# Nanobody mutations against a Rhodospirillales transcriptional regulator

The starting design was a nanobody modelled against a transcriptional regulator from Rhodospirillales, possibly a single domain of that protein.

Target: MTSFHLITDDELARFSAVLRENGWGEEAFELQDEELDQAQAEVENCTGQVGIRNLVTQAVEVYRLGPGWEWVADFSRDLSNGKFGQPPGTTPRI

Starting binder: QVQLVESGGGLVQAGGSLRLSCAASGFVEGIVLMWWYRQAPGKEREWVAAIAVRSGDYWYADSVKGRFTISRDNAKNTVYLQMNSLKPEDTAVYYCNVAEKIGPFGRKQYWGQGTQVTVSA

A model of the two together, with the target as the first chain:
């Protein structure tokens, strides 16, 4: 049973909406949040991070969490710019 | 737990065809993604093709587009890789992989033991 410590259900819903709006399904994506230790949090000016991986292509990006950070928007830009590869086909090729 | 059984590998001449199968058993209800990787001697693993269980979304690596076809038999929890127009550079151990959903966007991966494909000139 996996749960997130820093990411809210509203943020997950927005993440899902970004995928759908860009022609992506959810199945290939893995998310994992992590709270930063105190020293790192001060350097990065954030409370935590979320790693997002496309399991098929192995593309990975890490986004900052906390006040002043908008990780869903940051992800949306990277997705649109092709950092996670091309959207899937929706019909199996024969 | 999920168990994977791959089959269909072998030796084939260039231009030939092979069909790989990967049957999943155990707790298959949670599987959301099934795919193939390959690894040639001295090279890193590279992804080949993938299919999403519920949506039917699919992906092909550029090196195999038009030659390989991934498909799935939902009733048997089996994924297939039809490999046509095989080339010597397709020689590799092919691994079946699946991802189990373990909560919102949590994934647990399982790997098969691999099946050898050898394409002779």
């Amino acid at each position: 049973m996996t749960s997130f410590h820093l990411i809210t259900d509203d943020e997950l819903a927005r993440f899902s909406a970004v995928l759908r709006e860009n022609g992506w399904g959810e199945e290939a994506f893995e998310l994992q949040d992590e709270e930063l230790d105190q020293a790192q949090a001060e350097v990065e000016n954030c409370t935590g991070q979320v790693g997002i991986r496309n399991l098929v292509t192995q593309a990975v990006e890490v986004y900052r969490l906390g006040p002043g950070w908008e990780w869903v928007a940051d992800f949306s830009r990277d997705l649109s710019n092709g950092k996670f590869g091309q959207p899937p086909g929706t019909t199996p090729r024969i | 737990q999920v168990q994977l059984v791959e089959s269909g590998g072998g030796l084939v001449q260039a231009g030939g065809s092979l069909r790989l199968s990967c049957a999943a058993s155990g707790f298959v209800e949670g599987i959301v993604l099934m795919w193939w990787y390959r690894q040639a001697p001295g090279k890193e693993r590279e992804w080949v093709a993938a299919i999403a269980v519920r949506s039917g979304d699919y992906w092909y690596a550029d090196s195999v587009k038009g030659r390989f076809t991934i498909s799935r038999d939902n009733a048997k929890n089996t994924v297939y890789l039809q490999m046509n127009s095989l080339k010597p550079e397709d020689t590799a151990v092919y691994y079946c992989n699946v991802a189990e959903k373990i909560g919102p966007f949590g994934r647990k991966q399982y790997w098969g033991q691999g099946t050898q494909v050898t394409v002779s000139a």

All structures and binding effects here were computed, so they are plausible estimates and not measurements. Numbering is sequential along each chain, and all mutations were in the binder.

In CDR3, the binder's F105 lay against target L12, F15, L19, E26, F29 and L31, while R107 hydrogen-bonded to the nearby target backbone. CDR1 and framework residues gathered around the target's L55–Q58 loop. In CDR2, W59 touched target A28, V56 and P88, and Y58 ran along target G89–T91.

## Round 1

D to E at position 57 (CDR2) and Q to M at position 109 (CDR3) gave a variant predicted to bind about as tightly as the starting design. E57 reached the backbone of target G25 but kept a negative charge beside target E27. M109 sat more closely against target L55. These contacts brought no net benefit, and neither mutation was kept.

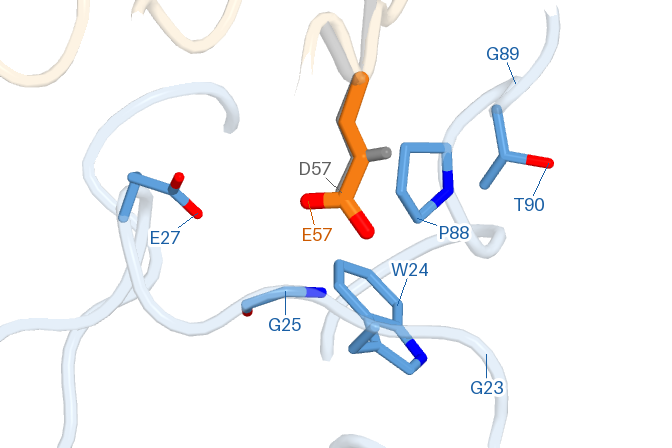
D to E at position 57 near target G25, E27 and P88, with the old side chain gray, the new one orange and target residues blue. Each close-up shows one of several predicted models, with close polar atoms joined by dashes; the discussion ignores those that don't recur across predictions.

## Round 2

With Y to V at position 58 and A to V at position 99, predicted binding worsened sharply. Y58 had lain along target G89–T91 and formed a backbone hydrogen bond with G89, whereas V58 only grazed target P88. Position 99 remained marginal to the interface, making the lost tyrosine the likelier cause. The starting design remained the running best.

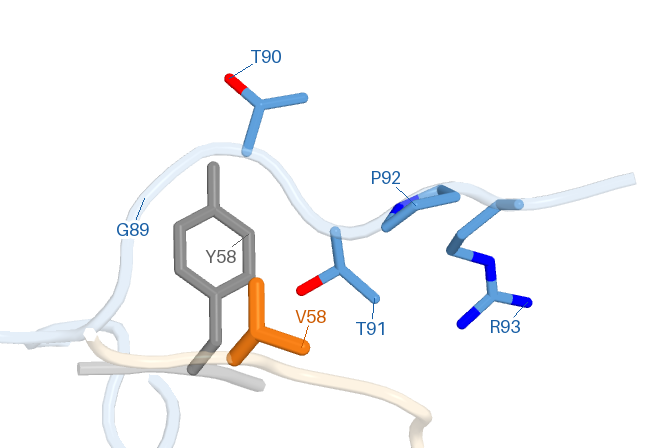
Y to V at position 58, beside target G89–R93.

## Round 3

The computed effect of D to G at position 57 and R to F at position 107 was favorable. G57 removed the negative charge beside target E27. F107 gave up arginine's hydrogen bonds to the target backbone and rested against target E27, E30 and L55. Binder W59 also gained contact with target W24 and a hydrogen bond to the Q86 backbone. Charge relief and aromatic packing could each have helped, and the pair became the running best.

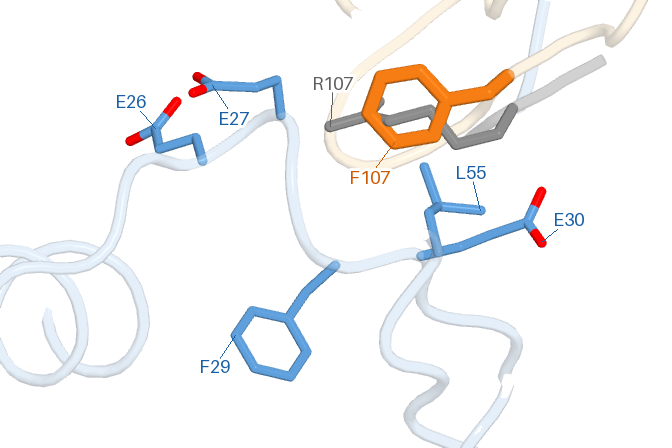
R to F at position 107, with target E26, E27, F29, E30 and L55.

## Round 4

According to the prediction, W to T at position 59 with F to Y at position 107 bound far worse than the running best. W59 had spanned target W24, A28, V56 and P88, but the small threonine reached only P88. Y107 kept the phenylalanine's contacts and added a hydrogen bond to the backbone of target E26, so the missing indole probably mattered more. Both mutations were dropped.

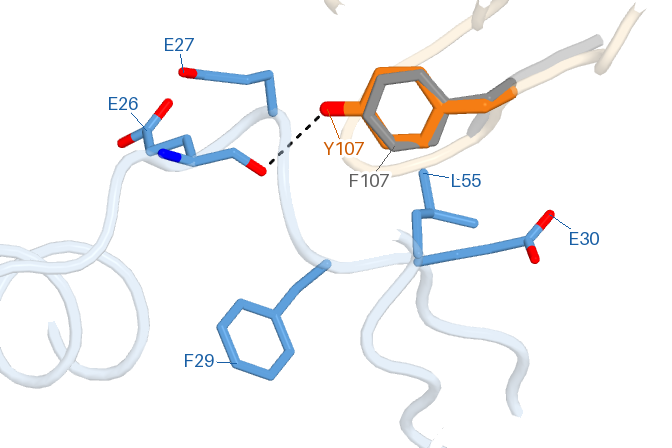
F to Y at position 107, with target E26, E27, F29, E30 and L55.

## Round 5

F to D at position 105 and F to Q at position 107 gave a variant expected to bind much less tightly than the running best. The model could not place it reliably, leaving its contacts unknown. Both rings had covered nonpolar target surface, including F15, L31 and L55, which polar replacements would presumably suit poorly. The variant was discarded.

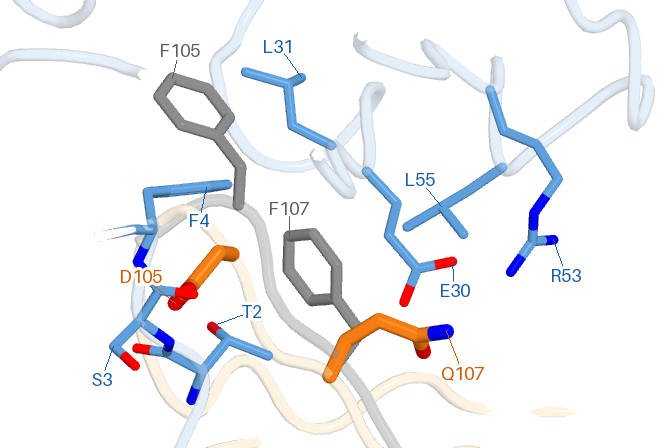
F to D at position 105 and F to Q at position 107, overlaid on the earlier pose near target F4, E30, L31 and L55.

## Round 6

With W to G at position 35 (CDR1), predicted binding improved. W35 had touched target L55 and hydrogen-bonded to its backbone, while G35 made no lasting contact. However, the binder's framework Y37 gained hydrogen bonds to the backbone of target L55 and V56 and settled against Q58. Removing the bulky indole may have let this target loop seat more closely. The mutation was carried forward.

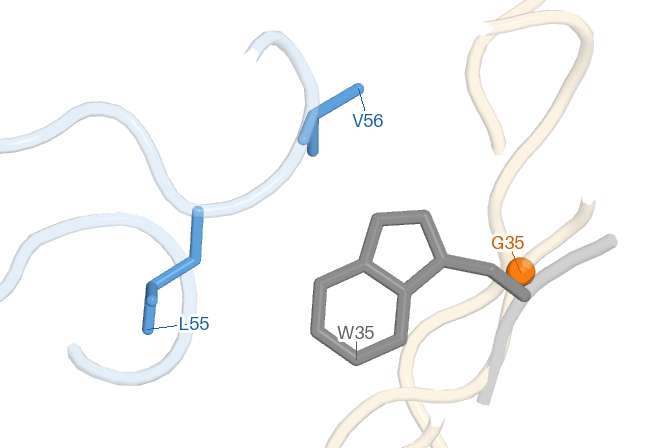
W to G at position 35, beside target L55 and V56.

## Round 7

The modelled effect of Y to R at position 58 and Q to Y at position 109 was strongly unfavorable. Y58 had lain on target G89 and T90, and Q109 had touched target L55 and hydrogen-bonded to Q58. The variant had no dependable pose, so the cause could not be traced to either site. It was set aside.

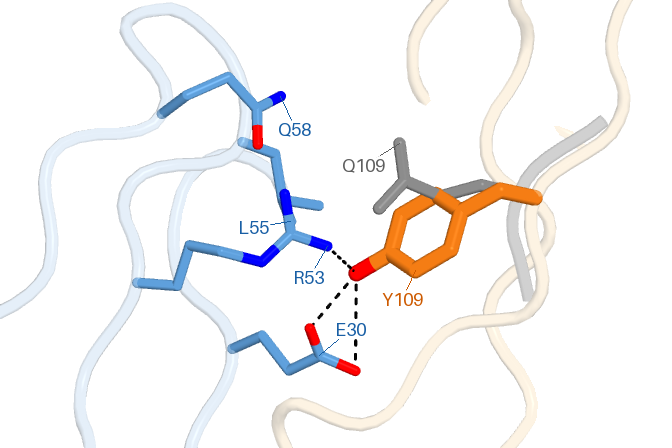
Q to Y at position 109, with target E30, R53, L55 and Q58.

## Round 8

The variant with Y to F at position 58 was predicted to bind much like the running best. F58 preserved both the backbone hydrogen bond with target G89 and the packing on G89 and T90, suggesting that the hydroxyl was dispensable. Y58 was retained.

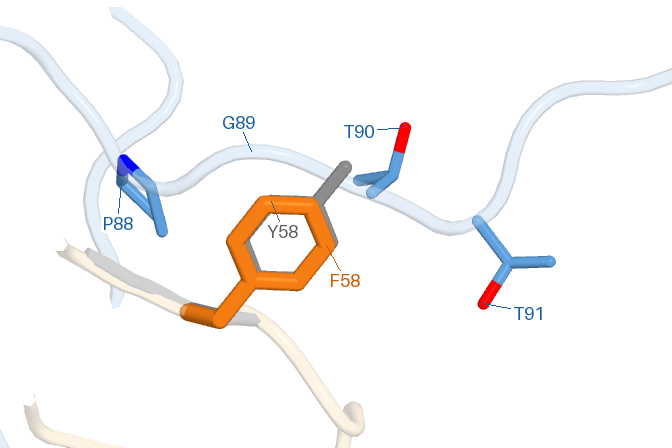
Y to F at position 58, along target P88–T91.

## Round 9

Y to D at position 58 gave a variant predicted to bind far less tightly than the running best. The backbone hydrogen bond with target G89 survived, but the packing on G89 and T90 disappeared. Binder W59 also lost target A28, and Q109 lost its hydrogen bond to target Q58. Taken with round 8, this suggested that backbone pairing was insufficient without a ring covering the loop. The mutation was not kept.

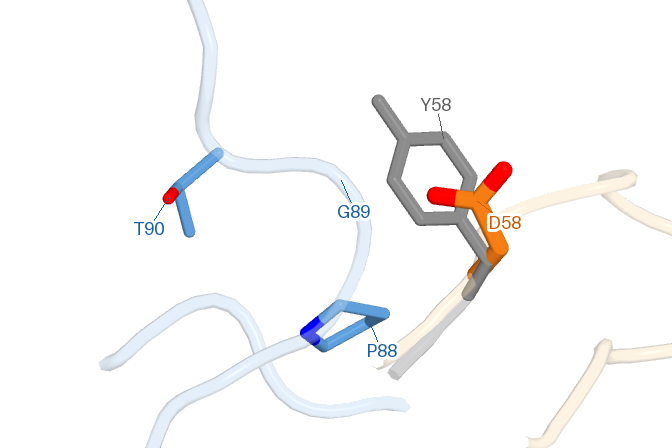
Y to D at position 58, beside target P88, G89 and T90.

## Round 10

With L to A at position 33 (CDR1) and Y to N at position 58, computed binding fell steeply. No trustworthy pose emerged. The mutations shortened the side chain that had met target L55 and removed the ring from target G89 and T90, and either could have contributed. The running best was unchanged.

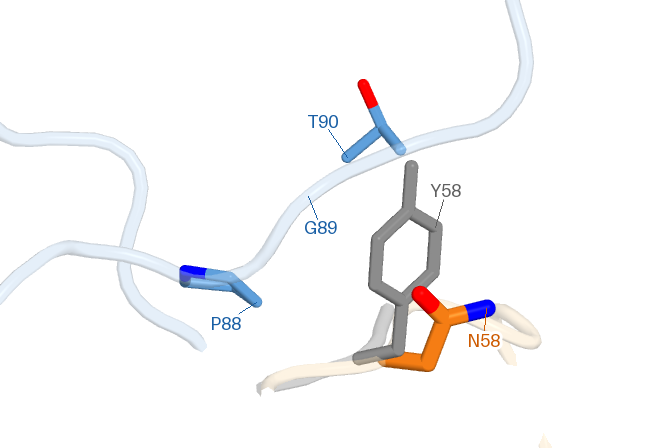
Y to N at position 58, overlaid on the earlier pose beside target P88, G89 and T90.

## Round 11

The predicted effect of I to Y at position 102 and F to V at position 105 was highly unfavorable. I102 had only brushed target T2, and Y102 found no stable partner. V105 lay against target T2 and F4, having left the patch around L12, F15 and L19 and lost the backbone hydrogen bond with L31. Valine was probably too short to anchor CDR3 there. Neither mutation was retained.

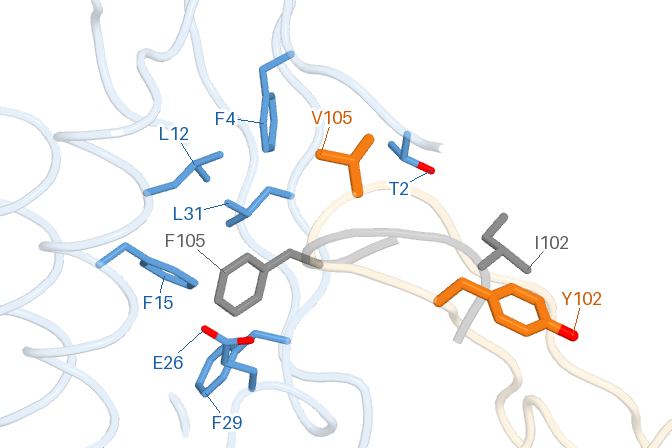
F to V at position 105 and I to Y at position 102, with target T2, F4, L12, F15 and L31.

## Round 12

According to the prediction, L to G at position 33 with F to Q at position 105 bound much worse than the running best. The pose was too uncertain to interpret. Glycine offered no side chain to target L55, and glutamine was presumably too polar for the patch around target F15 and L31. The pair was dropped.

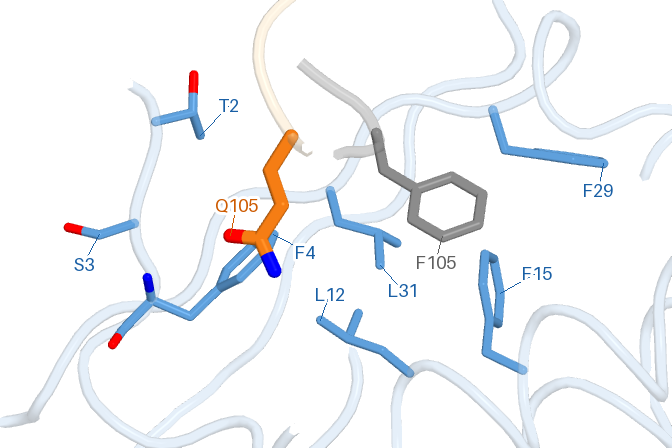
F to Q at position 105, overlaid on the earlier pose near target L12, F15, F29 and L31.

## Round 13

V to T at position 32 and G to L at position 106 gave a variant predicted to bind more tightly than the running best. T32 made less contact with target E27 than valine had. G106 had only skimmed target T2 and E30, whereas L106 rested on target F4. This added hydrophobic contact was the more plausible source of the gain, although it was not tested alone. Both mutations were carried forward.

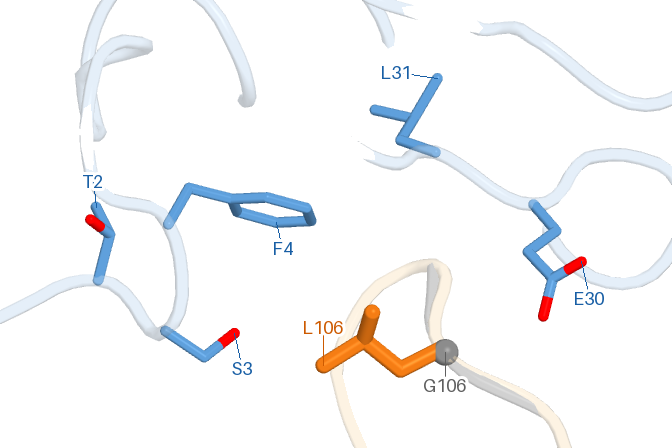
G to L at position 106, with target T2, F4, E30 and L31.

## Round 14

With L to M at position 33 and Y to R at position 58, modelled binding worsened greatly. M33 moved from target L55 to E27 and A28. R58 lost the packing and hydrogen bonds at target G89 and T90, and only grazed P88 and T91. The result fitted a preference for a ring at position 58, though the shift at position 33 may also have been costly. Neither was kept.

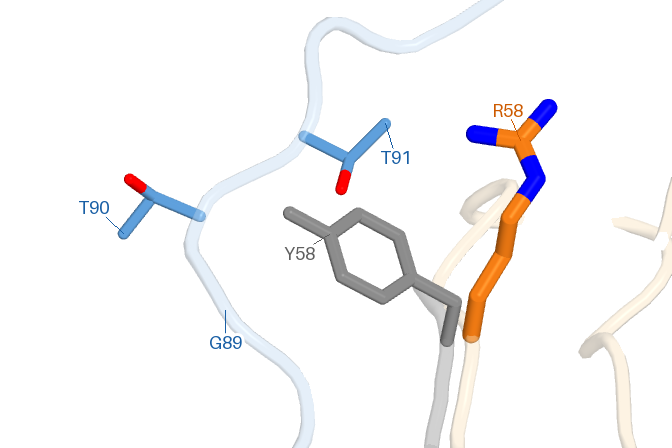
Y to R at position 58, beside target G89, T90 and T91.

## Round 15

The computed effect of W to Y at position 59 and F to L at position 107 was strongly unfavorable. Y59 still touched target W24, V56 and P88 and added P87, but lost A28 and the hydrogen bond to the Q86 backbone. L107 kept target L55 but no longer reached E27 or E30. Both substitutions were conservative, so size and shape apparently mattered at one or both sites. The running best stood.

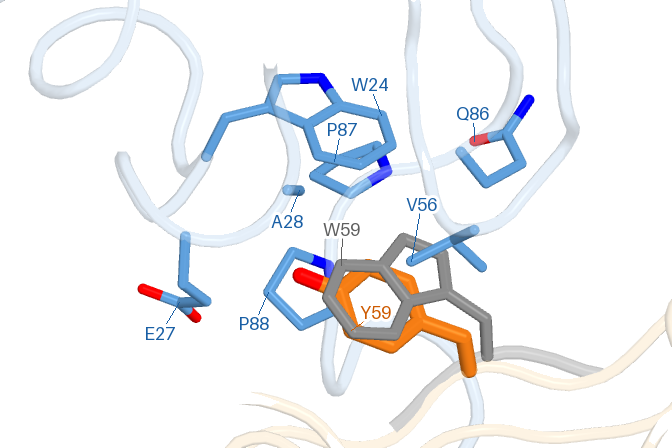
W to Y at position 59, among target W24, A28, V56 and Q86–P88.

## Round 16

The variant with G to Y at position 56 and L to G at position 106 was predicted to bind worse than the running best. Y56 made only glancing contact with target G89–T91, while restoring glycine at position 106 removed the contact with target F4. This supported a role for L106, without excluding a penalty from Y56. Both mutations were discarded.

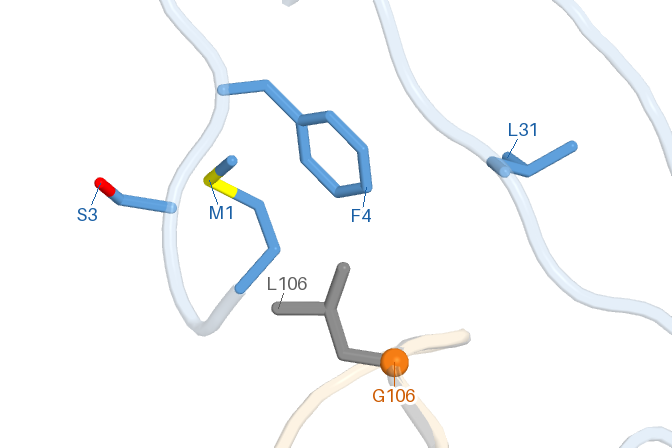
L to G at position 106, with target M1, S3, F4 and L31.

## Round 17

Y to T at position 58 and F to L at position 105 gave a variant expected to bind less tightly than the running best. T58 kept the hydrogen bonds to target G89 and T90 but not the packing. L105 held target F15, E26 and L31 but lost L12, S16 and L19, and binder L106 came away from target F4. The smaller side chains seemed to preserve the backbone arrangement while covering less surface. Neither was kept.

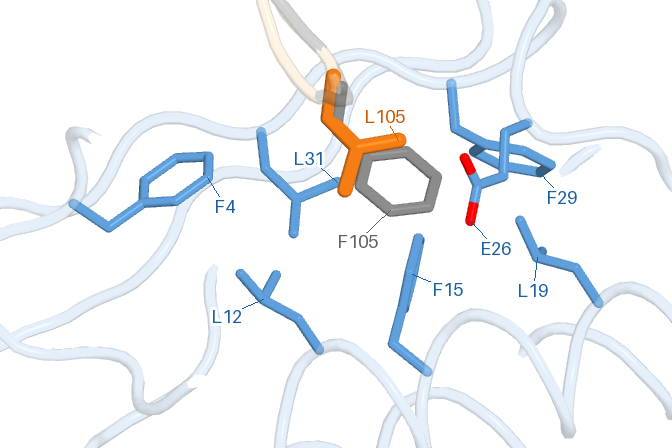
F to L at position 105, with target F4, L12, F15, L19 and L31.

## The final design

The best design overall came from round 13. It carried T32, G35, G57, L106 and F107, had a confidently modelled interface, and was predicted to bind far better than the starting design.

Final binder: QVQLVESGGGLVQAGGSLRLSCAASGFVEGITLMGWYRQAPGKEREWVAAIAVRSGGYWYADSVKGRFTISRDNAKNTVYLQMNSLKPEDTAVYYCNVAEKIGPFLFKQYWGQGTQVTVSA

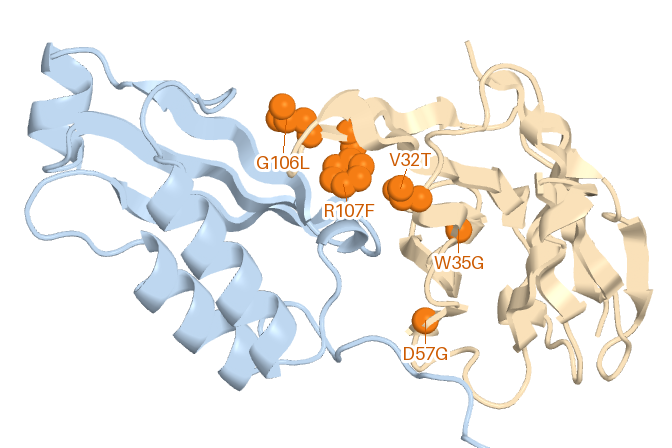
The final complex, with the target pale blue, the binder pale orange and side chains that differ from the start as orange spheres.

## What the predictions favored

The predictions favored large hydrophobic side chains in CDR3: F105 on the target's L12, F15, L19 and L31 patch, L106 on target F4, and F107 across target E27, E30 and L55. In CDR2, they favored tyrosine or phenylalanine at position 58 along target G89 and T90, and tryptophan at position 59 between target W24, A28, V56 and P88. Around the target's L55–Q58 loop, the best design retained L33, W47 and the hydrogen-bonding Y37 and Q109, with glycine preferred over tryptophan at position 35.

The predictions argued against smaller or nonaromatic polar replacements at positions 58, 59, 105 and 107, and possibly against an acidic residue at position 57 beside target E27. Only positions 35 and 58 were mutated alone, so the other preferences were inferred from paired mutations and contacts.